The target is a GNAT family acetyltransferase from Streptomyces.

Target sequence: MDDGIRVRVASVGEAEAMADIHTRARSAYYLAGGAVEEVSDDAGVCTEREAAWGRAIASAGLTALCVEVRGGGMVGVLAMGAPKDADVDASVYRQLFQIHVHPDFWGRGVGGALHEAFAGRLVAGGFTGGVLEAWEGNPRARGFYARRGWREDGDRRPGPRDVDYVRMRLRVG

Starting nanobody, numbered sequentially along the chain: QLQLVESGGGLVQAGGSMRLSCAASRNIIFETMGWHRQAPGKQRELVAKIEFSRITYADSVKGRFTISRDNTKNTVYLQMNSLKVEDTAVYYCAADHRDIFYSYWGQGTQVTVSS

Here is the predicted structure of the unmutated complex.
């Protein structure tokens, strides 16, 4: 695992860099989908996204990870914490809230390294499961999760363009 | 930061109607928008929320209240019909976005229903 990819806990002051990767990843799959809903205040959402990453770094209830490559700086981000839904047992599960890779670094193992770090933290913390929500309109992310053993649990919520978010679970034990 | 401003509250007789508005400072296309209320001495409770095409109501208001939104005006509405004294509360607009780890709240508007 030493091909220049290193996952670490994000530091105070890194929220802007993390939000930038988040924004770039979102932009890439809008473009890959061939249609983009124009958001007139996307700059405002980007600023709010930065504040959210700052909270993830600073909050005892959340964990923010980043990944660096040799000579390339930060190229991936992840946020995790307690499950948001009451029907998910917080003593067993942790939620994967965000996992994003800079588009120029897709296909180079960055996402896998972040996911391994997530799974390792589940085990180290005494948890045996992960939970996440995936938009059905994002086949890249769904393929990534399926290859790593995530399975839908049956819960669904409406999402953009009348396409649902589906809840998925992972067991690590 | 997203700002939410409620308006339309006031005094109304039982059996009457009132419409609340929540103006957002930016587009809310991707937000889950909701109305909550807090009566004196009680905890804040969900009244209604709208998640894209899905609308959810508290049992106590079903059939009497209607939530809607107009994304071109960045505004969410709560139409309240057949008002009861127990609907008296401060009503708050709330917004959640999946990329943002916390909720935004308005300052609230008072609704008072007299018998």
């Amino acid at each position: 695992m030493d091909d220049g990819i290193r996952v670490r806990v994000a530091s105070v002051g890194e929220a802007e860099a993390m939000a930038d990767i988040h924004t770039r990843a979102r932009s890439a799959y809008y473009l890959a989908g061939g249609a983009v809903e124009e958001v007139s205040d996307d700059a405002g959402v980007c600023t709010e996204r930065e504040a959210a990453w700052g909270r993830a770094i600073a909050s005892a209830g959340l964990t923010a990870l980043c990944v660096e490559v040799r000579g390339g700086g930060m190229v991936g981000v992840l946020a995790m914490g307690a499950p948001k839904d009451a029907d998910v047992d917080a003593s067993v599960y942790r939620q994967l809230f965000q996992i994003h890779v800079h588009p120029d670094f897709w296909g180079r193992g960055v996402g896998g390294a972040l996911h391994e770090a997530f799974a390792g933290r589940l085990v180290a913390g005494g948890f045996t499961g992960g939970v996440l929500e995936a938009w059905e309109g994002n086949p890249r992310a769904r393929g990534f999760y399926a290859r790593r053993g995530w399975r839908e649990d049956g819960d669904r919520r409406p999402g953009p363009r009348d396409v649902d978010y589906v809840r998925m679970r992972l067991r690590v034990g | 930061q997203l700002q939410l401003v409620e308006s339309g509250g006031g005094l109304v007789q039982a059996g009457g109607s009132m419409r609340l508005s929540c103006a957002a400072s930016r587009n809310i296309i991707f937000e889950t928008m909701g109305w909550h209320r807090q009566a004196p001495g009680k905890q804040r409770e969900l009244v209604a929320k709208i998640e894209f095409s899905r609308i959810t109501y508290a049992d106590s208001v079903k059939g009497r209240f209607t939530i809607s939104r107009d994304n071109t005006k960045n505004t969410v509405y709560l139409q309240m019909n057949s008002l009861k004294v127990e609907d008296t509360a401060v009503y708050y607009c709330a917004a959640d976005h999946r990329d943002i780890f916390y909720s935004y709240w308005g300052q609230g508007t008072q609704v008072t229903v007299s018998s």

All structures and outcomes are computational predictions, and none is an experimental measurement.

In trial 1, the combination E31D, F52Y, H97R and Y102Q appears beneficial to predicted binding. In CDR1, E31 sits near the like-charged target E48, whereas the shorter D31 makes no stable contact. In CDR2, Y52 keeps an aromatic ring against target P158, G159 and P160. In CDR3, H97 only grazes target V45, while R97 forms a salt bridge with target D41, despite lying near target R26 and R49. Q102 replaces packing against target R55 with a hydrogen bond. Reduced repulsion at target E48 and the new polar contacts may all contribute. This variant becomes the parent sequence.

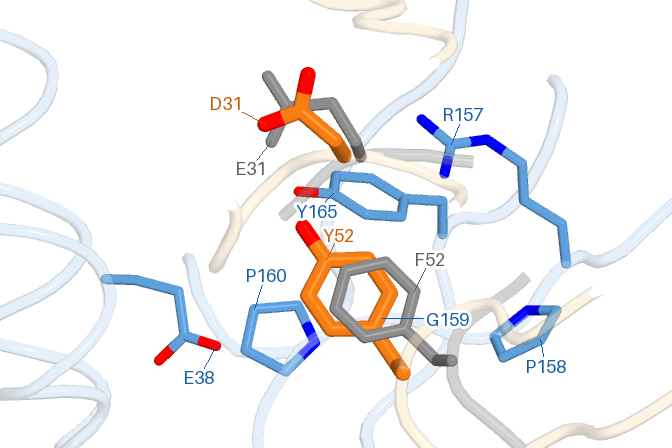
F52Y and E31D near target E38 and P158–P160, with old side chains in gray, new ones in orange and target residues in blue. These views use one predicted model apiece and draw its polar contacts as dashes; some don't hold up in repeat predictions, and the text doesn't count them.

Bearing the CDR3 mutations R97E and R98Q in trial 2, the binder is predicted to bind much less strongly. In the parent sequence, R97 pairs with target D41, and R98 with target D85 and E133. The variant cannot be placed reliably, but reversing one charge and removing the other would be expected to break these salt bridges. Neither mutation is kept.

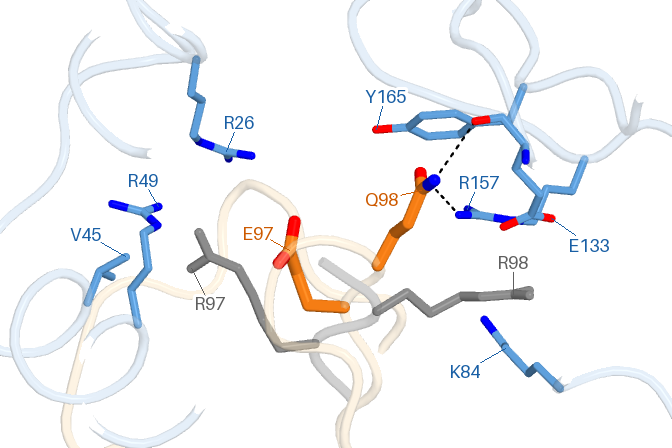
R98Q and R97E with target R26, R49, E133 and R157.

In trial 3, the computed affinity of the I29T, R97K, D99Y and I100F variant comes out about even with the parent sequence. D99 gives up salt bridges to target R26 and R49, but Y99 lies against target K84 and F97 and hydrogen bonds to target Q95 and E133, which may compensate. K97 exchanges the bridge to target D41 for contact with target V45. F100 preserves the packing against target E48, R49 and A52, and binder position 29 remains peripheral. The parent sequence is retained.

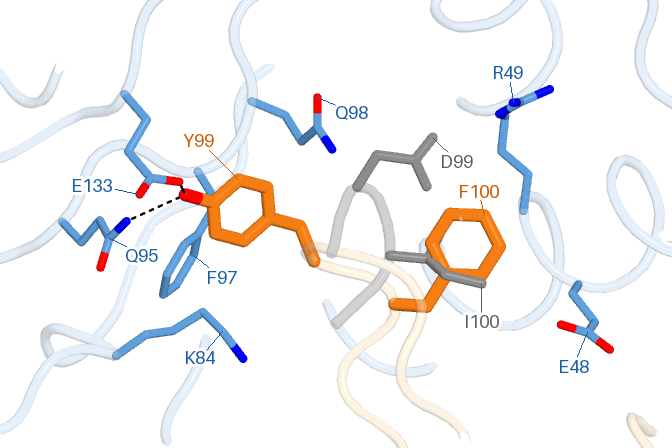
D99Y and I100F among target E48, R49, K84, Q95, F97 and E133.

In the R26Y and Y104G variant of trial 4, the binder's modelled hold on the target is weaker. Binder R26, in CDR1, forms a salt bridge with target E48, and Y104, in CDR3, hydrogen bonds to the same helical residue. Y26 still touches it but has no charge, and G104 has no side chain to offer. Binder R97 shifts from target D41 to E48, apparently without making up the loss. Both mutations are discarded.

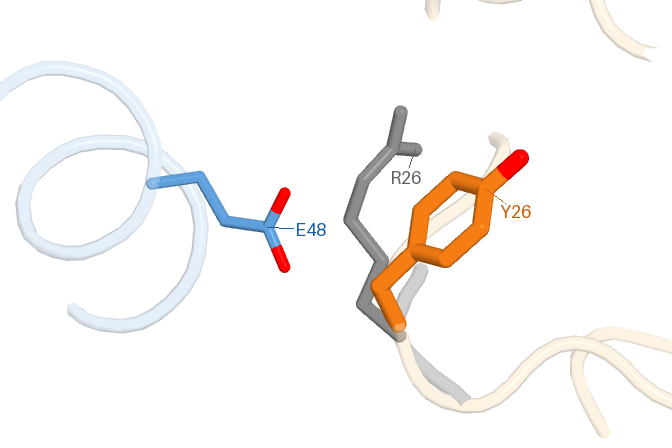
R26Y beside target E48, with the old binder superimposed on the new pose.

In trial 5, R26V with F30Y appears detrimental to predicted binding. V26 rests against target G44 and cannot form the salt bridge to target E48. Also in CDR1, F30 contacts target R26 and E38, whereas Y30 meets target E37 and hydrogen bonds to its backbone. Binder R97 also loses its bridge to target D41. Removal of binder R26 is a plausible cause shared with trial 4, although neither trial isolates it. The parent sequence stands.

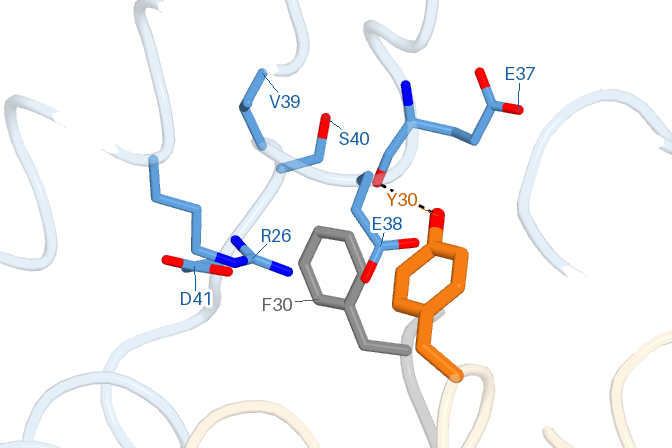
F30Y near target R26, E37 and E38.

Bearing R26Y, Y52N, R98I and D99R in trial 6, the binder is expected to bind far less strongly, and the variant is dropped. No dependable pose emerges, so only the old contacts offer clues. The mutations remove the charged partners of target E48, D85 and E133, along with the ring covering target P158–P160. D99R also puts a positive charge where aspartate pairs with target R26 and R49, probably turning attraction into repulsion.

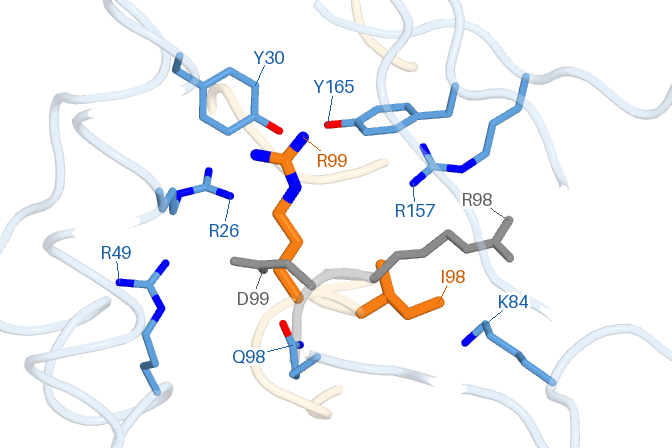
D99R and R98I superimposed on the pose of the parent sequence, with target R26, R49, K84 and R157.

In trial 7, the predicted affinity of the F30R, Y52I, R97I and F101L variant falls far behind the parent sequence, which is kept. The replaced aromatic residues all contact the target: F30 at R26 and E38, Y52 at P158–P160, and the CDR3 residue F101 at K84 and F97. R97I also removes the charge that pairs with target D41. Loss of broad packing surfaces may contribute, but the pose is too uncertain to assign new contacts.

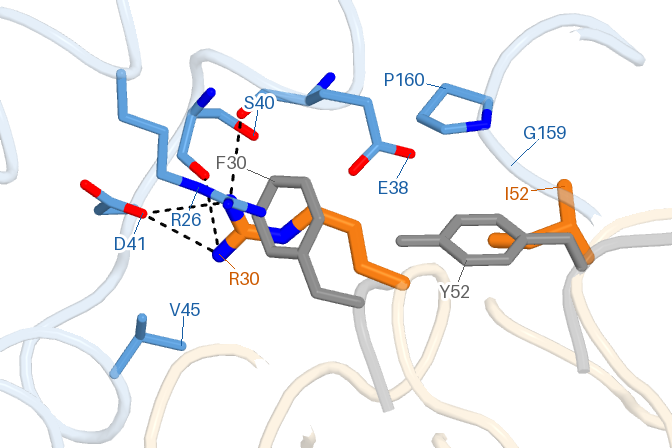
F30R and Y52I with target R26, E38, G159 and P160.

In the R54Y and D99S variant of trial 8, the computed hold on the target is weaker. In CDR2, Y54 lies against target P158 as R54 does. S99 still touches target R26 and hydrogen bonds to target R49, but a neutral hydroxyl cannot reproduce the aspartate's salt bridges. Serine also lacks the bulk to make the alternative contacts of Y99 in trial 3, which may explain the difference. The mutations are not carried forward.

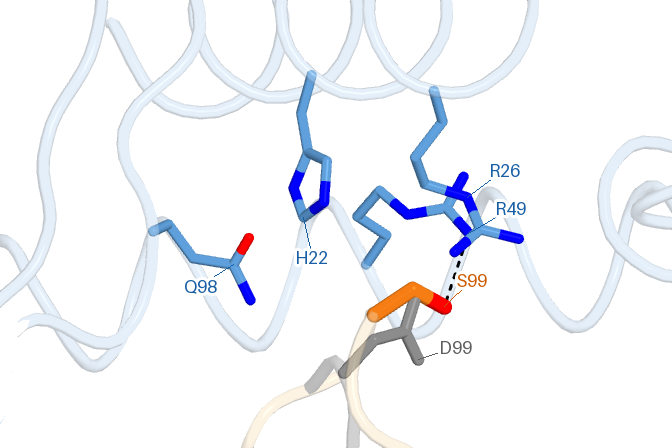
D99S among target H22, R26, R49 and Q98.

In trial 9, the set F30W, R97K, D99A and I100L appears highly detrimental to modelled binding and is rejected. Alanine cannot pair with target R26 and R49 as D99 does. The other mutations conserve chemical character but alter shapes that fit against target E38, D41 and the helix bearing A52. With no reliable pose for the variant, these possible costs cannot be separated.

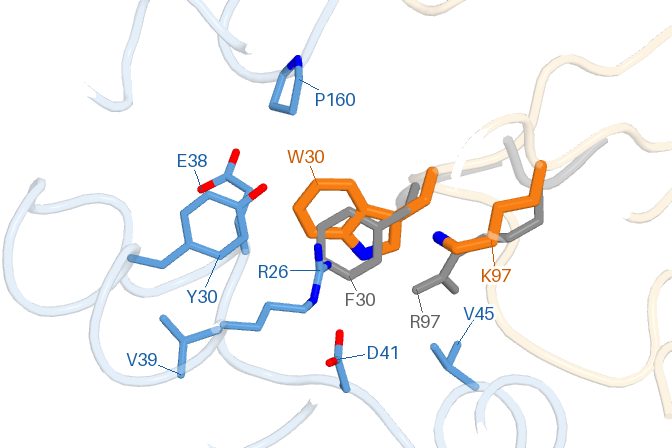
F30W and R97K near target R26, E38, D41 and V45.

Bearing F30K and R54W in trial 10, the binder is predicted to bind with roughly unchanged strength. K30 keeps contact with target E38, hydrogen bonds to the backbone of target E37 and S40, and forms a salt bridge with target D41. W54, like arginine, rests on target P158. This suggests that binder position 30 needs no ring beside this acidic stretch, and that position 54 accepts another large side chain. The parent sequence stays the same.

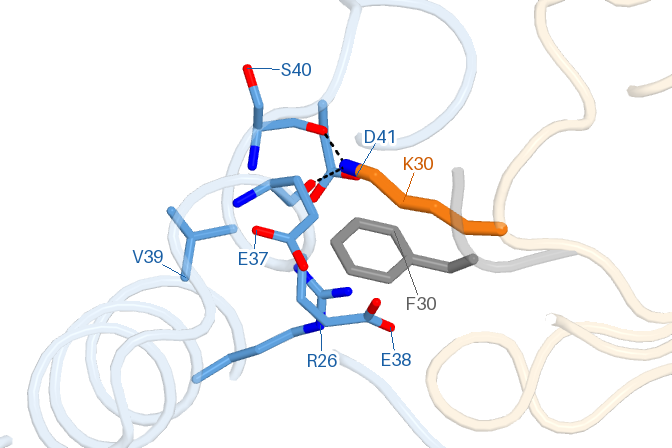
F30K beside target E37, E38, S40 and D41.

In trial 11, the expected affinity of the R26Y, N27R, I29R and Y52V variant comes out far behind the parent sequence, and it is set aside. Before mutation, N27 makes a backbone hydrogen bond with target D42, and I29 only brushes target E37 and E38. The new contacts cannot be established. Losing both the salt bridge from binder R26 to target E48 and the ring over target P158–P160 is a plausible explanation, though the added arginines may also interfere.

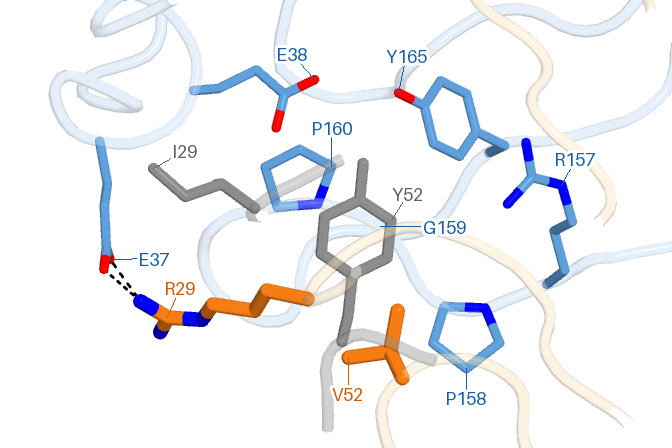
Y52V and I29R with target E37, E38 and P158–P160.

In the F101W and S103D variant of trial 12, the binder's predicted hold on the target is stronger. Whereas F101 contacts target K84 and F97, the larger W101 reaches a mostly hydrophobic pocket lined by target A52, W53, A56, L62, A79, F97 and Q98. Nearby in CDR3, S103 has no stable partner, but D103 forms a salt bridge with target K84. Pocket filling and charge pairing may both help. Elsewhere, binder R97 gains a bridge to target E48, while binder R26 loses its packing against target V45 and E48. This variant becomes the parent sequence.

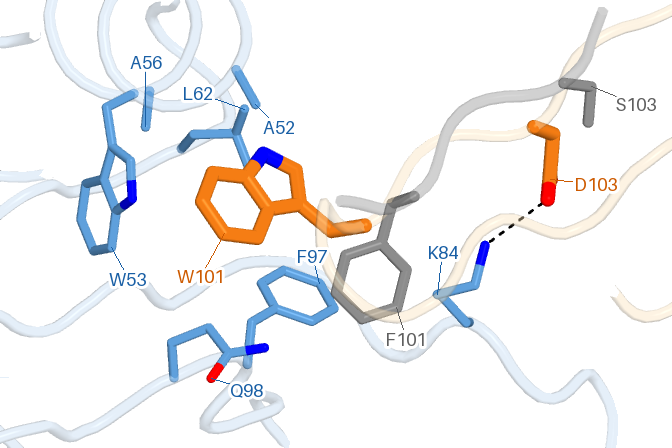
F101W and S103D with target A52, W53, L62, K84 and F97.

In trial 13, Y52G with D96E appears detrimental to computed binding. Y52 covers target P158–P160 and, in this parent sequence, hydrogen bonds to target E38, whereas G52 scarcely reaches target P158. In CDR3, E96 preserves the salt bridge that D96 makes with target K84. The missing ring is therefore the likelier cause. Neither mutation is adopted.

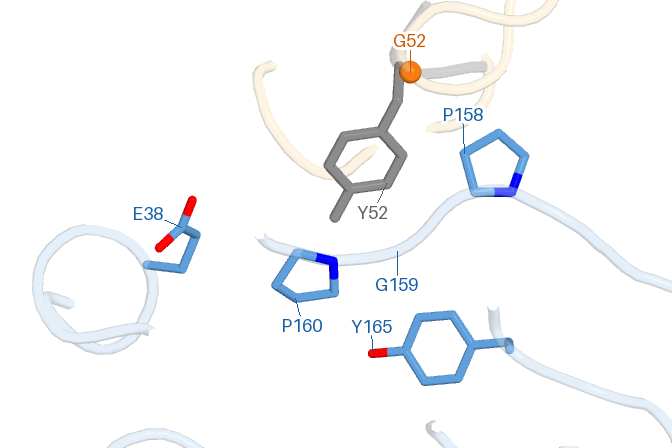
Y52G near target E38 and P158–P160.

Bearing the CDR2 mutations E51Y and R54I in trial 14, the binder is predicted to bind much less strongly. E51 touches target P158, whereas Y51 spreads across target P158–P160, and the neighboring Y52 loses that surface. I54 contacts target P158 and D162 but lacks the arginine's hydrogen bond to the backbone of target R156. The new tyrosine seems to displace the existing one, although this may not explain so large a drop. The parent sequence is retained.

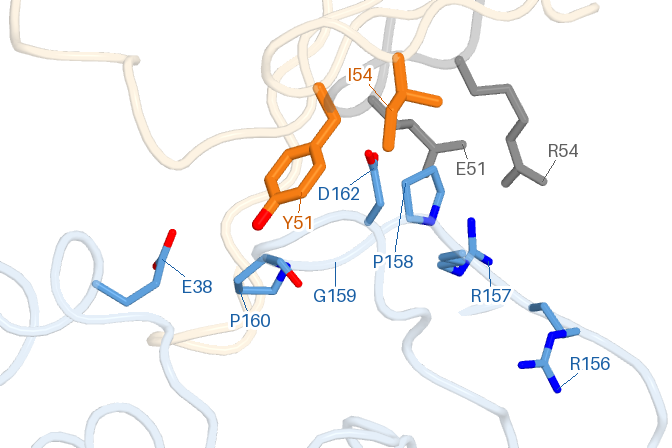
E51Y and R54I along target R156–P160 and D162.

In trial 15, the modelled affinity of the F30N and I100V variant comes out ahead of the parent sequence. F30 lies against target E37 and E38, which N30 only skims. V100 keeps the contacts of I100 with target R49 and A52 and adds target E48. Binder R98 gains packing against target Y165 but loses its bridge to target D85, and Q102 settles against target R55. Smaller side chains may let the loops seat better, but the contacts give no clear explanation. Both mutations enter the parent sequence.

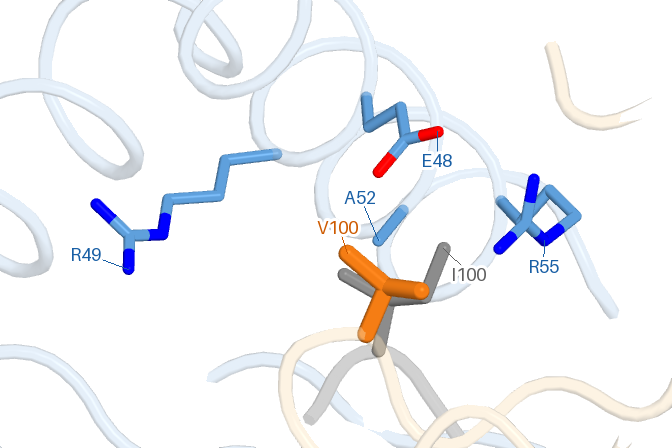
I100V beside target E48, R49, A52 and R55.

In the Y52H and D99S variant of trial 16, the expected hold on the target is weaker. The smaller H52 ring retains target P158 and G159 but loses P160. S99 makes only glancing contact with target Q98, giving up the aspartate's salt bridges to target R26 and R49 and its hydrogen bond to target H22. Either mutation could account for the decline, and neither is kept.

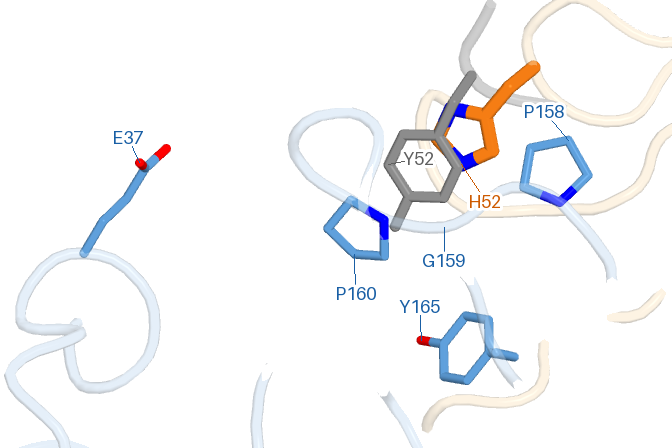
Y52H with target P158, G159 and P160.

The best design comes from trial 15 and carries F30N, E31D, F52Y, H97R, I100V, F101W, Y102Q and S103D. Its predicted binding is far better than that of the starting nanobody, with moderate confidence in the modelled interface.

Final sequence: QLQLVESGGGLVQAGGSMRLSCAASRNIINDTMGWHRQAPGKQRELVAKIEYSRITYADSVKGRFTISRDNTKNTVYLQMNSLKVEDTAVYYCAADRRDVWQDYWGQGTQVTVSS

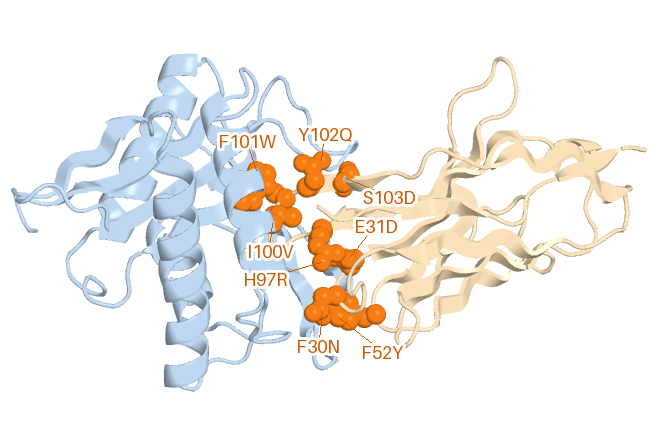
The final complex, with the target in pale blue, the binder in pale orange and side chains that differ from the start as orange spheres.

The predictions favor an interface carried mainly by CDR3, with a hydrophobic center surrounded by matched charges. At the center, binder W101 fills the pocket around target W53, A79 and F97, and a nonpolar residue at position 100, valine in the best design, lies against the helix bearing target A52. Around them, binder D99 pairs with target R26 and R49, and binder D96 and D103 with target K84. Binder R97 and R98 pair with target E48 and E133, respectively, and the polar Q102 hydrogen bonds to target R55. Outside CDR3, the predictions favor tyrosine at binder position 52 over target P158–P160 and retention of binder R26, while positions 30 and 54 allow more variety.

The predictions disfavor small or positive residues at binder position 99, smaller or nonaromatic residues at 52, a competing ring at 51, and removal of the positive charges at 97 and 98. Because every trial combines mutations, these preferences for individual positions remain inferences.